# Fitting a minibinder to the loops of a cyanobacterial kinase

How does a helical protein grip a surface with so few large side chains to hold? This site on serine/threonine-protein kinase B from Cyanophyceae combines a short helix with loops rich in glycine and alanine, bordered by histidines and charged groups. A binder has to cover the nonpolar patch while accommodating its polar rim.

The target sequence: MDVNNFLQRYASGERDFDQVDLSRANLGGAILHKVNLSGANLRQANLNKAHLEDANLSNADLSTTYLTAANLEGANLQGANLHKADLDRANLRDANLTNANLSGANFRNATLPDGTVSD

The starting binder, 81 residues long: SFADLFKGFSDESKTEIIKIIVMMTNAKVAGQDARKLIPDFVKIVEKEGVDLSEEELEELADMSIDELSDLYEELEDQIEN

Modelled complex:
């Protein structure tokens, strides 16, 4: 899916983008709160500093995704693939990581779901 | 700061301004020009009894993604508190 088209549809009020292909998309700094990206392909996407509060990312493929300083507060990441994702300084407060694949992910300085900061 | 300007606005007007700021931020993320959204912003602000100078409008139009993101967060805080 084209990033400009995706962002225009989001801005018009659309929230349901389940299973879309946004692999390698440049979305750094985008405001995407409450977006539904369940099952989406986000491999290698740039989501650095993105605003994803309360987003639905359940079962999304976020492997090797750049999420540094992203705001994922309250996000649903159940079953998501975060293999080798870069979550340095990300805010995961109240996020749901149940059954997520976290192998190789970088959580340095991230706020974890319980509100504590990972070292 | 723009965030201080909005503190007296109704929650409805703040919500509409947030939508415009989201559109401006995401336009800049997509490499698009955000200036076409300034008239929509002005309509909301004038409804609340505020006139922005040309200088203030240029300042808004030139805000970076990071500055717009900060403004977005501040306005969300104002509604939730």

All structures and binding effects here are computed, and none is measured. Each mutant is built on the template, meaning the best design so far, and compared with it. Changes are always in the binder, and the contact partners named for them belong to the target.

## M23F and D66S

Met23, in binder helix 2, rests against target Ala11, while Asp66, in helix 5, forms a salt bridge with Lys49. How does the mutant compare with the template?

It is predicted to bind worse, with no reliable placement on the target. Serine cannot keep the charge pair, and phenylalanine may be too bulky, but either could be responsible.

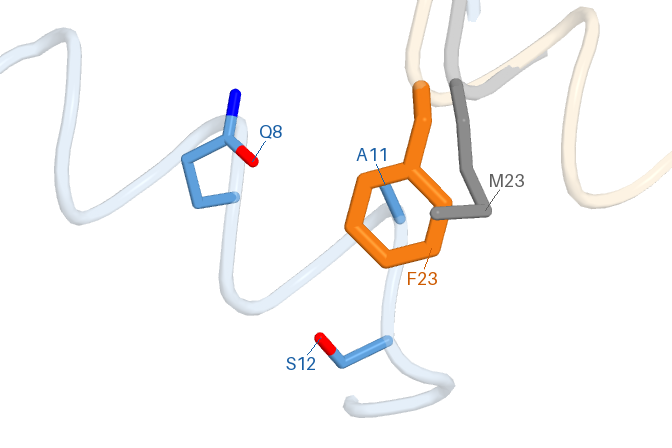
M23F near target Gln8, Ala11 and Ser12, with the old side chain gray, the new one orange and target residues blue. These views use one predicted model apiece and draw its polar contacts as dashes; only those that persist from model to model count as bonds in the text.

## V29F, S69A and Y72Q

Val29 nestles among target Leu7, Leu27, Gly29 and Ala30. Ser69 hydrogen-bonds to His51, and Tyr72 lies against Ile31, His33 and His51. Is this mutant worth pursuing?

No, predicted binding is far worse, and its position is uncertain. Crowding at 29 and the loss of a hydroxyl and an aromatic ring are all plausible causes.

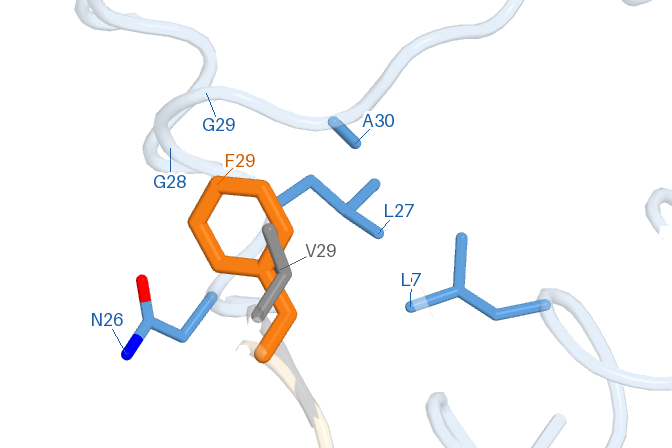
V29F overlaid on the earlier pose, near target Leu7, Leu27, Gly29 and Ala30.

## V22A, K36S and D40F

Val22 touches target Tyr10 and Ile31, whereas Lys36 and Asp40, in helix 3, have no steady partners. Is this a downgrade?

No, it is a predicted upgrade and becomes the template. Ala22 keeps only Ile31, and the helix 3 positions still make no lasting contact. Binder Asn26 gains Ile31 packing and Gln32 hydrogen-bonds to target Asn4, though Tyr72 loses its packing on His33 and Glu76 nears the like-charged Glu53. Subtle reseating may explain the gain.

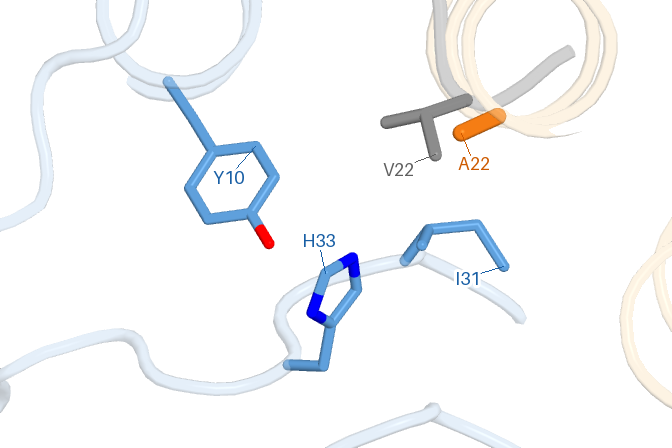
V22A beside target Tyr10, Ile31 and His33.

## T25G, S69N and Y72F

Thr25 and Tyr72 both lean on target Ile31. Tyr72 also hydrogen-bonds to His33, and Ser69 to His51. How does binding respond?

The prediction is worse, and the binder shifts. Asn69 hydrogen-bonds to both histidines and Phe72 contacts Ile31 and His33, but Gly25 only grazes Ile31, while binder Ala22 and Asn26 lose their packing against it. Uncovering that isoleucine may outweigh the new bonds.

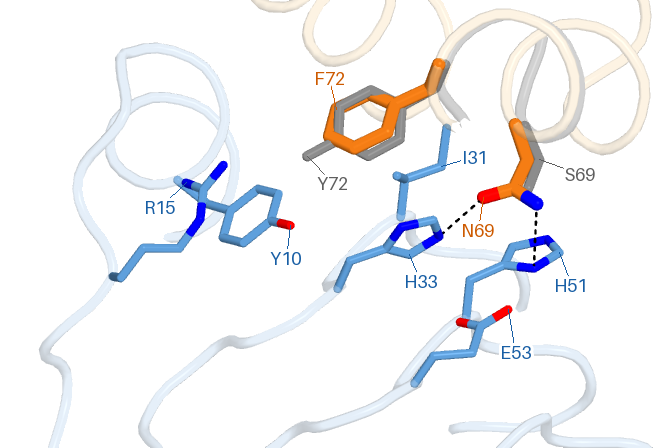
S69N and Y72F near target Ile31, His33 and His51, with the old binder overlaid on the new pose.

## D66S and E73H

Asp66 pairs with target Lys49, and Glu73 rests on His51, close to the like-charged Glu53. Does this mutant merit a follow-up?

No, it is expected to bind far worse, and no dependable pose emerges. Any relief from repulsion apparently fails to offset the lost salt bridge or an altered fit at His51.

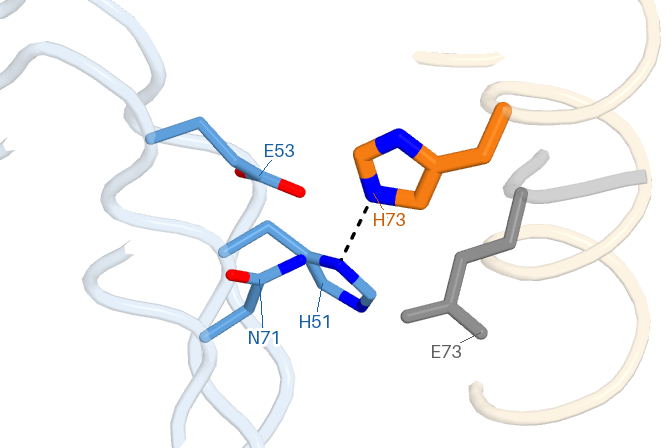
E73H near target His51, Glu53 and Asn71.

## N26Y, V29Y and A30L

Asn26 touches target Leu7 and Ile31 and hydrogen-bonds to the Ile31 backbone. Val29 meets Leu7, Leu27 and Ala30, while binder Ala30 touches Asn4. Is this a step down?

Yes, a large predicted one, with the docking unresolved. Enlarging all three side chains probably stops helix 2 from lying close to the target.

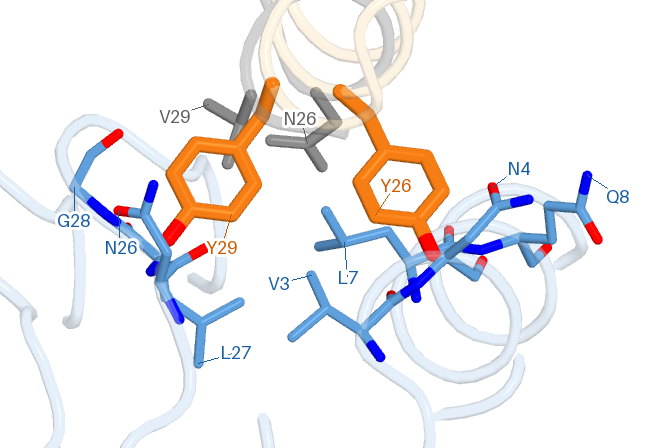
V29Y and N26Y overlaid on the earlier pose, near target Asn4, Leu7 and Leu27.

## D66Y, Y72F and E73W

Along helix 5, Asp66 pairs with target Lys49, Tyr72 contacts Ile31 and hydrogen-bonds to His33, and Glu73 meets His51. How does an all-aromatic set compare?

Computed binding is far worse, without a trustworthy pose. The changes remove charges and a hydroxyl that likely suit this polar rim.

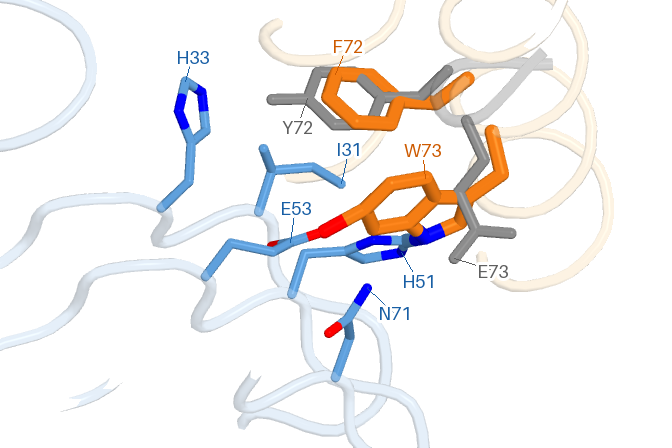
E73W and Y72F near target Ile31, His33, His51 and Glu53.

## I21V and A22V

Ile21 has no steady partner, and Ala22 touches target Ile31. Is this pair worth keeping?

Not for binding, which is predicted to be about the same, so the template stays. Val22 still meets Ile31, Val21 makes no lasting contact, and small gains and losses occur nearby. Position 22 seems to accept either residue, which cautions against crediting V22A alone for the earlier gain.

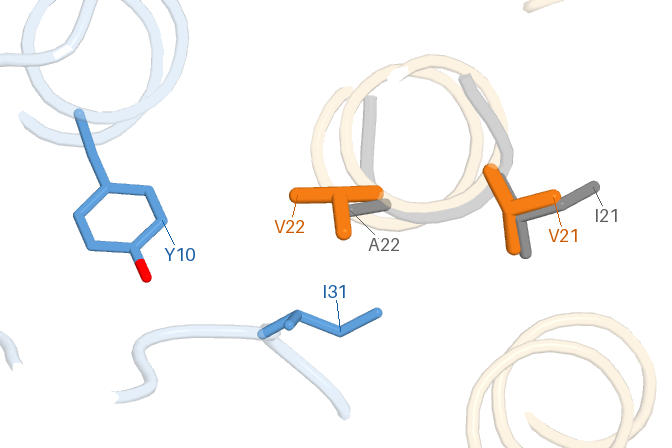
A22V and I21V near target Tyr10 and Ile31.

## K19E and E76M

Lys19 has no steady partner, and Glu76 sits near target Glu53. Should this count as a downgrade?

No, the mutant is predicted to bind better and becomes the template. Glu19 forms a salt bridge with target Arg15 and a hydrogen bond to His33, and binder Tyr72 regains its His33 packing. Met76 has no steady contact but removes a like-charge pairing. Better charge matching at either position, or both, is the likely reason.

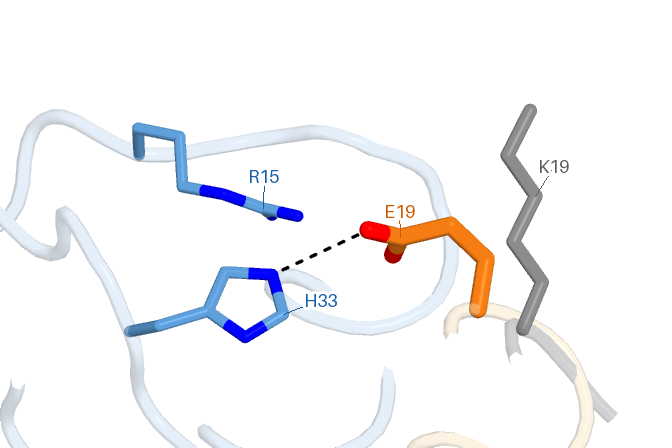
K19E beside target Arg15 and His33.

## E19A, V29I and E73D

Glu19 holds target Arg15 and His33, Val29 fits against Leu7, Leu27 and Ala30, and Glu73 touches His51. How does this mutant fare?

Far worse in the prediction, with no clear binding position. Alanine cannot make the polar bonds of Glu19, although the longer residue at 29 and shorter one at 73 may also cost something.

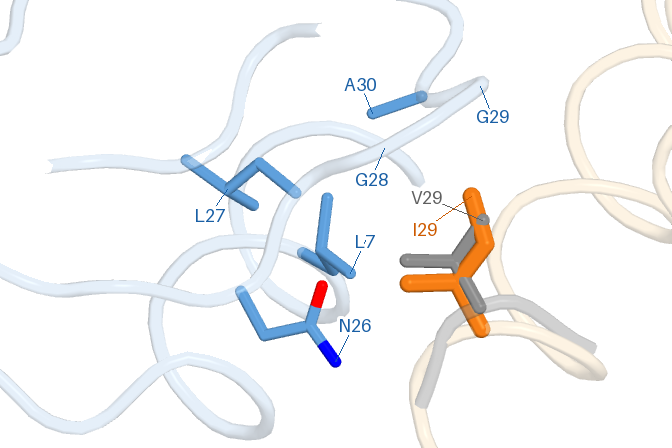
V29I near target Leu7, Leu27, Gly29 and Ala30.

## N26E and A30R

Asn26 contacts target Leu7 and bonds to the Ile31 backbone, while binder Ala30 just brushes Asn4 and Leu7. Are charges here worth pursuing?

No, modelled binding is far worse and the pose is unreliable. Glutamate lacks asparagine's side-chain hydrogen-bond donor, and both new charges may be hard to bury near a leucine.

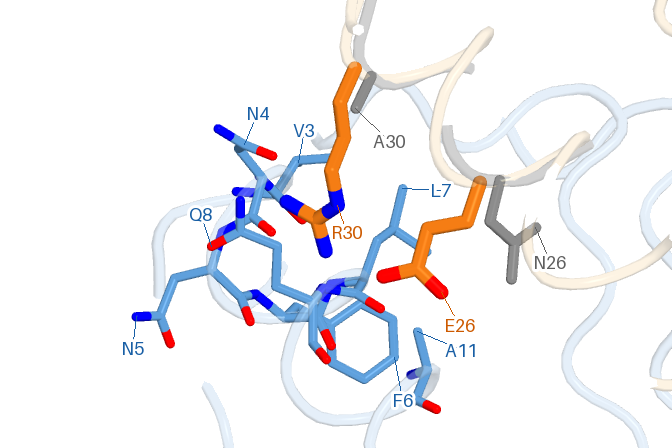
A30R and N26E overlaid on the earlier pose, near target Asn4, Leu7 and Gln8.

## D11K, L60I and E80N

Asp11, Leu60 and Glu80, in helices 2, 4 and 5, all lack steady target contacts. Is changing them a setback?

No, it is a predicted improvement, and all three carry forward. The new residues make no steady contacts either, though binder Met23 picks up target Ala11. The contacts hardly explain the gain. A less negative binder might better suit this acidic target.

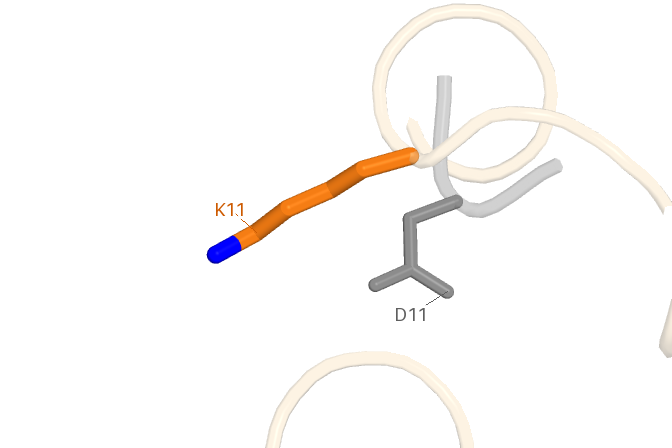
D11K, with no target residue close enough to draw.

## V29I and S69Q

Val29 contacts target Leu7, Leu27 and Ala30, and Ser69 hydrogen-bonds to His51. How do longer side chains compare?

They are predicted to bind worse. Ile29 trades Leu27 for Gly29. Gln69 gives up His51 to bond with the backbones of Gly29 and Lys49, and binder Ile65 loses its Gly29 contact. The added length seems to rearrange a close fit without improving it.

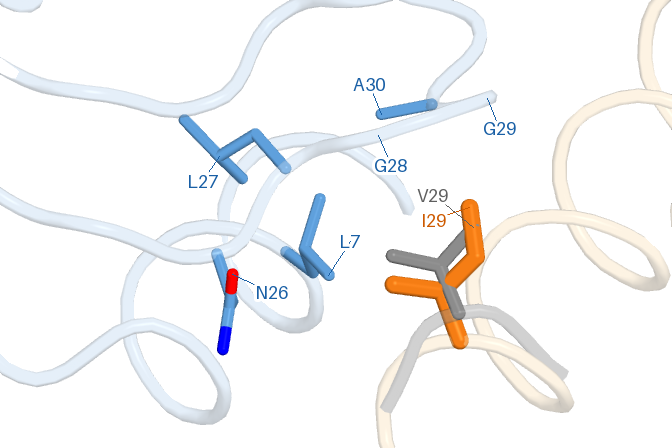
V29I among target Leu7, Leu27, Gly29 and Ala30.

## I18L and N26K

Ile18 only skims target His33. Asn26 touches Leu7, Ala30 and Ile31 and bonds to the Ile31 backbone. Is this mutant worth taking further?

No, predicted binding is far worse, with no settled pose. N26K is the likelier cause, since a long, charged lysine poorly imitates a compact amide, but I18L is not ruled out.

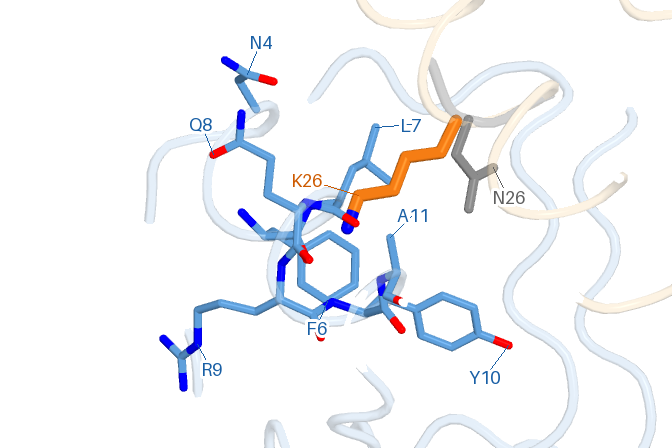
N26K overlaid on the earlier pose, near target Leu7, Tyr10 and Ala11.

## E19V, I65V and D66S

Glu19 engages target Arg15 and His33, Ile65 covers Gly29, and Asp66 pairs with Lys49. Is this a downgrade?

Yes, a large one by prediction, and the binder cannot be placed with confidence. Removing both salt bridges probably matters, and the shorter Val65 may reach Gly29 less well.

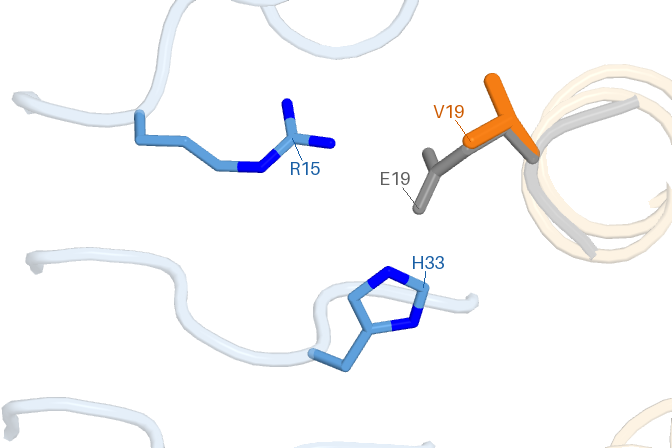
E19V overlaid on the earlier pose, near target Arg15 and His33.

## V29S and D66Y

Val29 lies against target Leu7, Leu27 and Ala30, while Asp66 pairs with Lys49. Where does this mutant stand against the template?

It is expected to bind far worse, and its placement is doubtful. Serine offers little to the leucines, and tyrosine cannot supply the negative charge, so both contacts plausibly suffer.

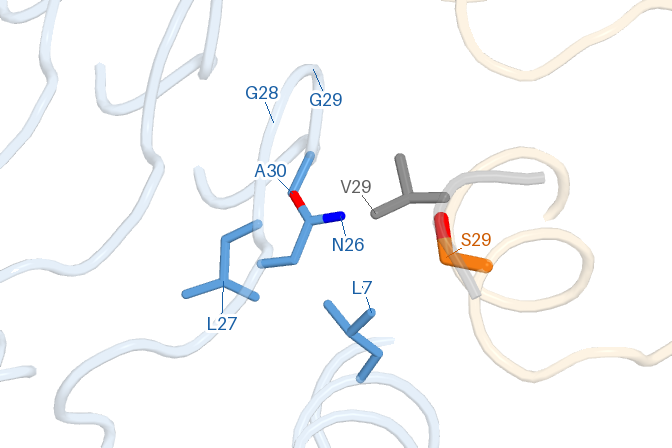
V29S near target Leu7, Leu27 and Ala30.

## I21V, V29T and Y72K

Ile21 grazes target Ile31, and Val29 sits by the leucines. Tyr72 spans Ile31, His33 and His51, hydrogen-bonding to His33 and Glu53. Is this combination worth pursuing?

No, computed binding is far worse, with no convincing pose. I21V appeared in a neutral mutant, so suspicion falls on the polar group at 29 and the missing ring at 72.

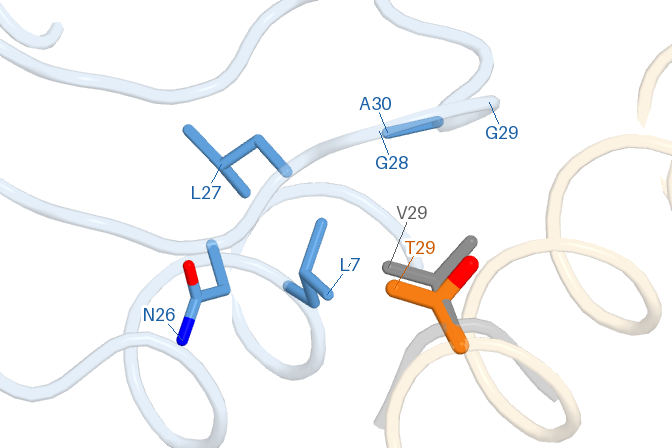
V29T overlaid on the earlier pose, near target Leu7, Leu27 and Ala30.

## S36K and L37A

Ser36 and Leu37, in helix 3, have no steady target partners. Is restoring the original lysine and trimming its neighbor a step back?

No, it is a predicted step forward and becomes the template. Neither new residue makes steady contact, and binder Met23 loses target Ala11. The contacts leave this gain unexplained.

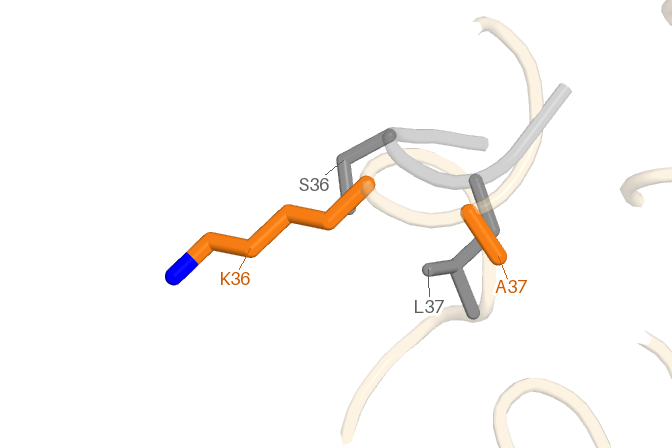
S36K and L37A, with no target residue near enough to show.

## Y72M and E73D

Tyr72 contacts target Ile31, His33, His51 and Glu53, hydrogen-bonding to His33 and Glu53. Glu73 rests on His51. How does the mutant compare?

It is predicted to bind far worse. Met72 keeps only Ile31 and His51, Asp73 sits near the like-charged Glu53, and binder Glu19 loses its bonds to Arg15 and His33. The tyrosine may help organize this whole polar network, though E73D could share the blame.

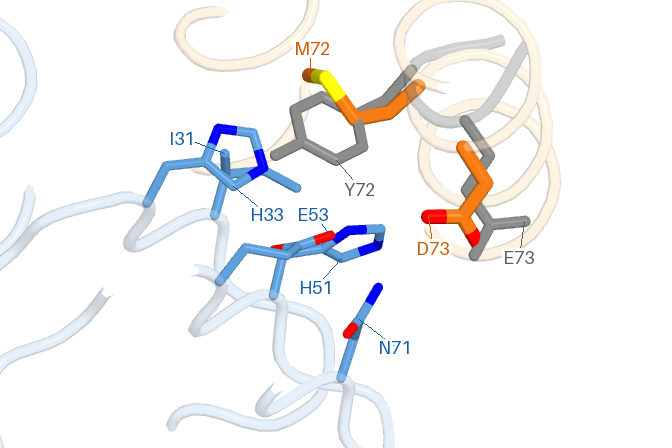
Y72M and E73D near target Ile31, His33, His51 and Glu53.

## What this target wants

The best design is the S36K and L37A mutant, which also carries D11K, K19E, V22A, D40F, L60I, E76M and E80N. It is predicted to bind far better than the start, with a confidently modelled interface.

Its sequence: SFADLFKGFSKESKTEIIEIIAMMTNAKVAGQDARKAIPFFVKIVEKEGVDLSEEELEEIADMSIDELSDLYEELMDQINN

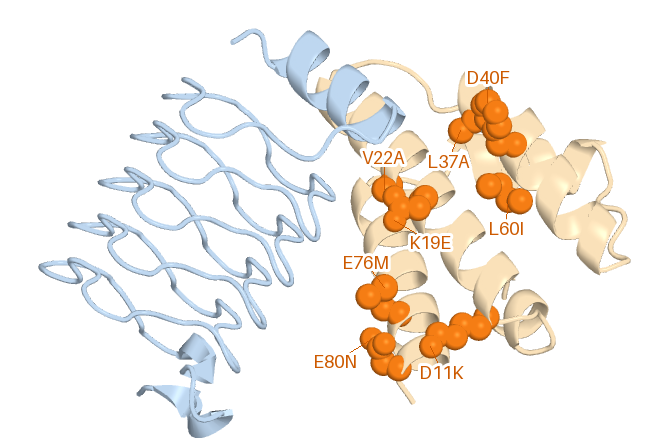
The final complex, with the target pale blue, the binder pale orange and side chains that differ from the start as orange spheres.

Because changes come in groups, individual preferences remain inferences. On helix 2, the predictions favor a compact, nonpolar Val29 against target Leu7, Leu27 and Ala30, and a neutral Asn26 bonded to the Ile31 backbone. Thr25 and either alanine or valine at 22 cover Ile31.

On helix 5, they favor Ile65 over target Gly29, a small Ser69 hydrogen-bonding to His51, and Glu73 resting on the same histidine. Tyr72 supplies both a ring and a hydroxyl to the surface running from Ile31 to Glu53. Acidic side chains at binder positions 19 and 66 match target Arg15 and Lys49, while a neutral residue at 76 avoids repelling Glu53.

The predictions argue against bulk or charge at binder positions 26 and 30, larger or polar replacements for Val29, and giving up the tyrosine or either salt bridge. They also favor exploring away from the interface, where changes can improve modelled binding for reasons the contacts do not reveal.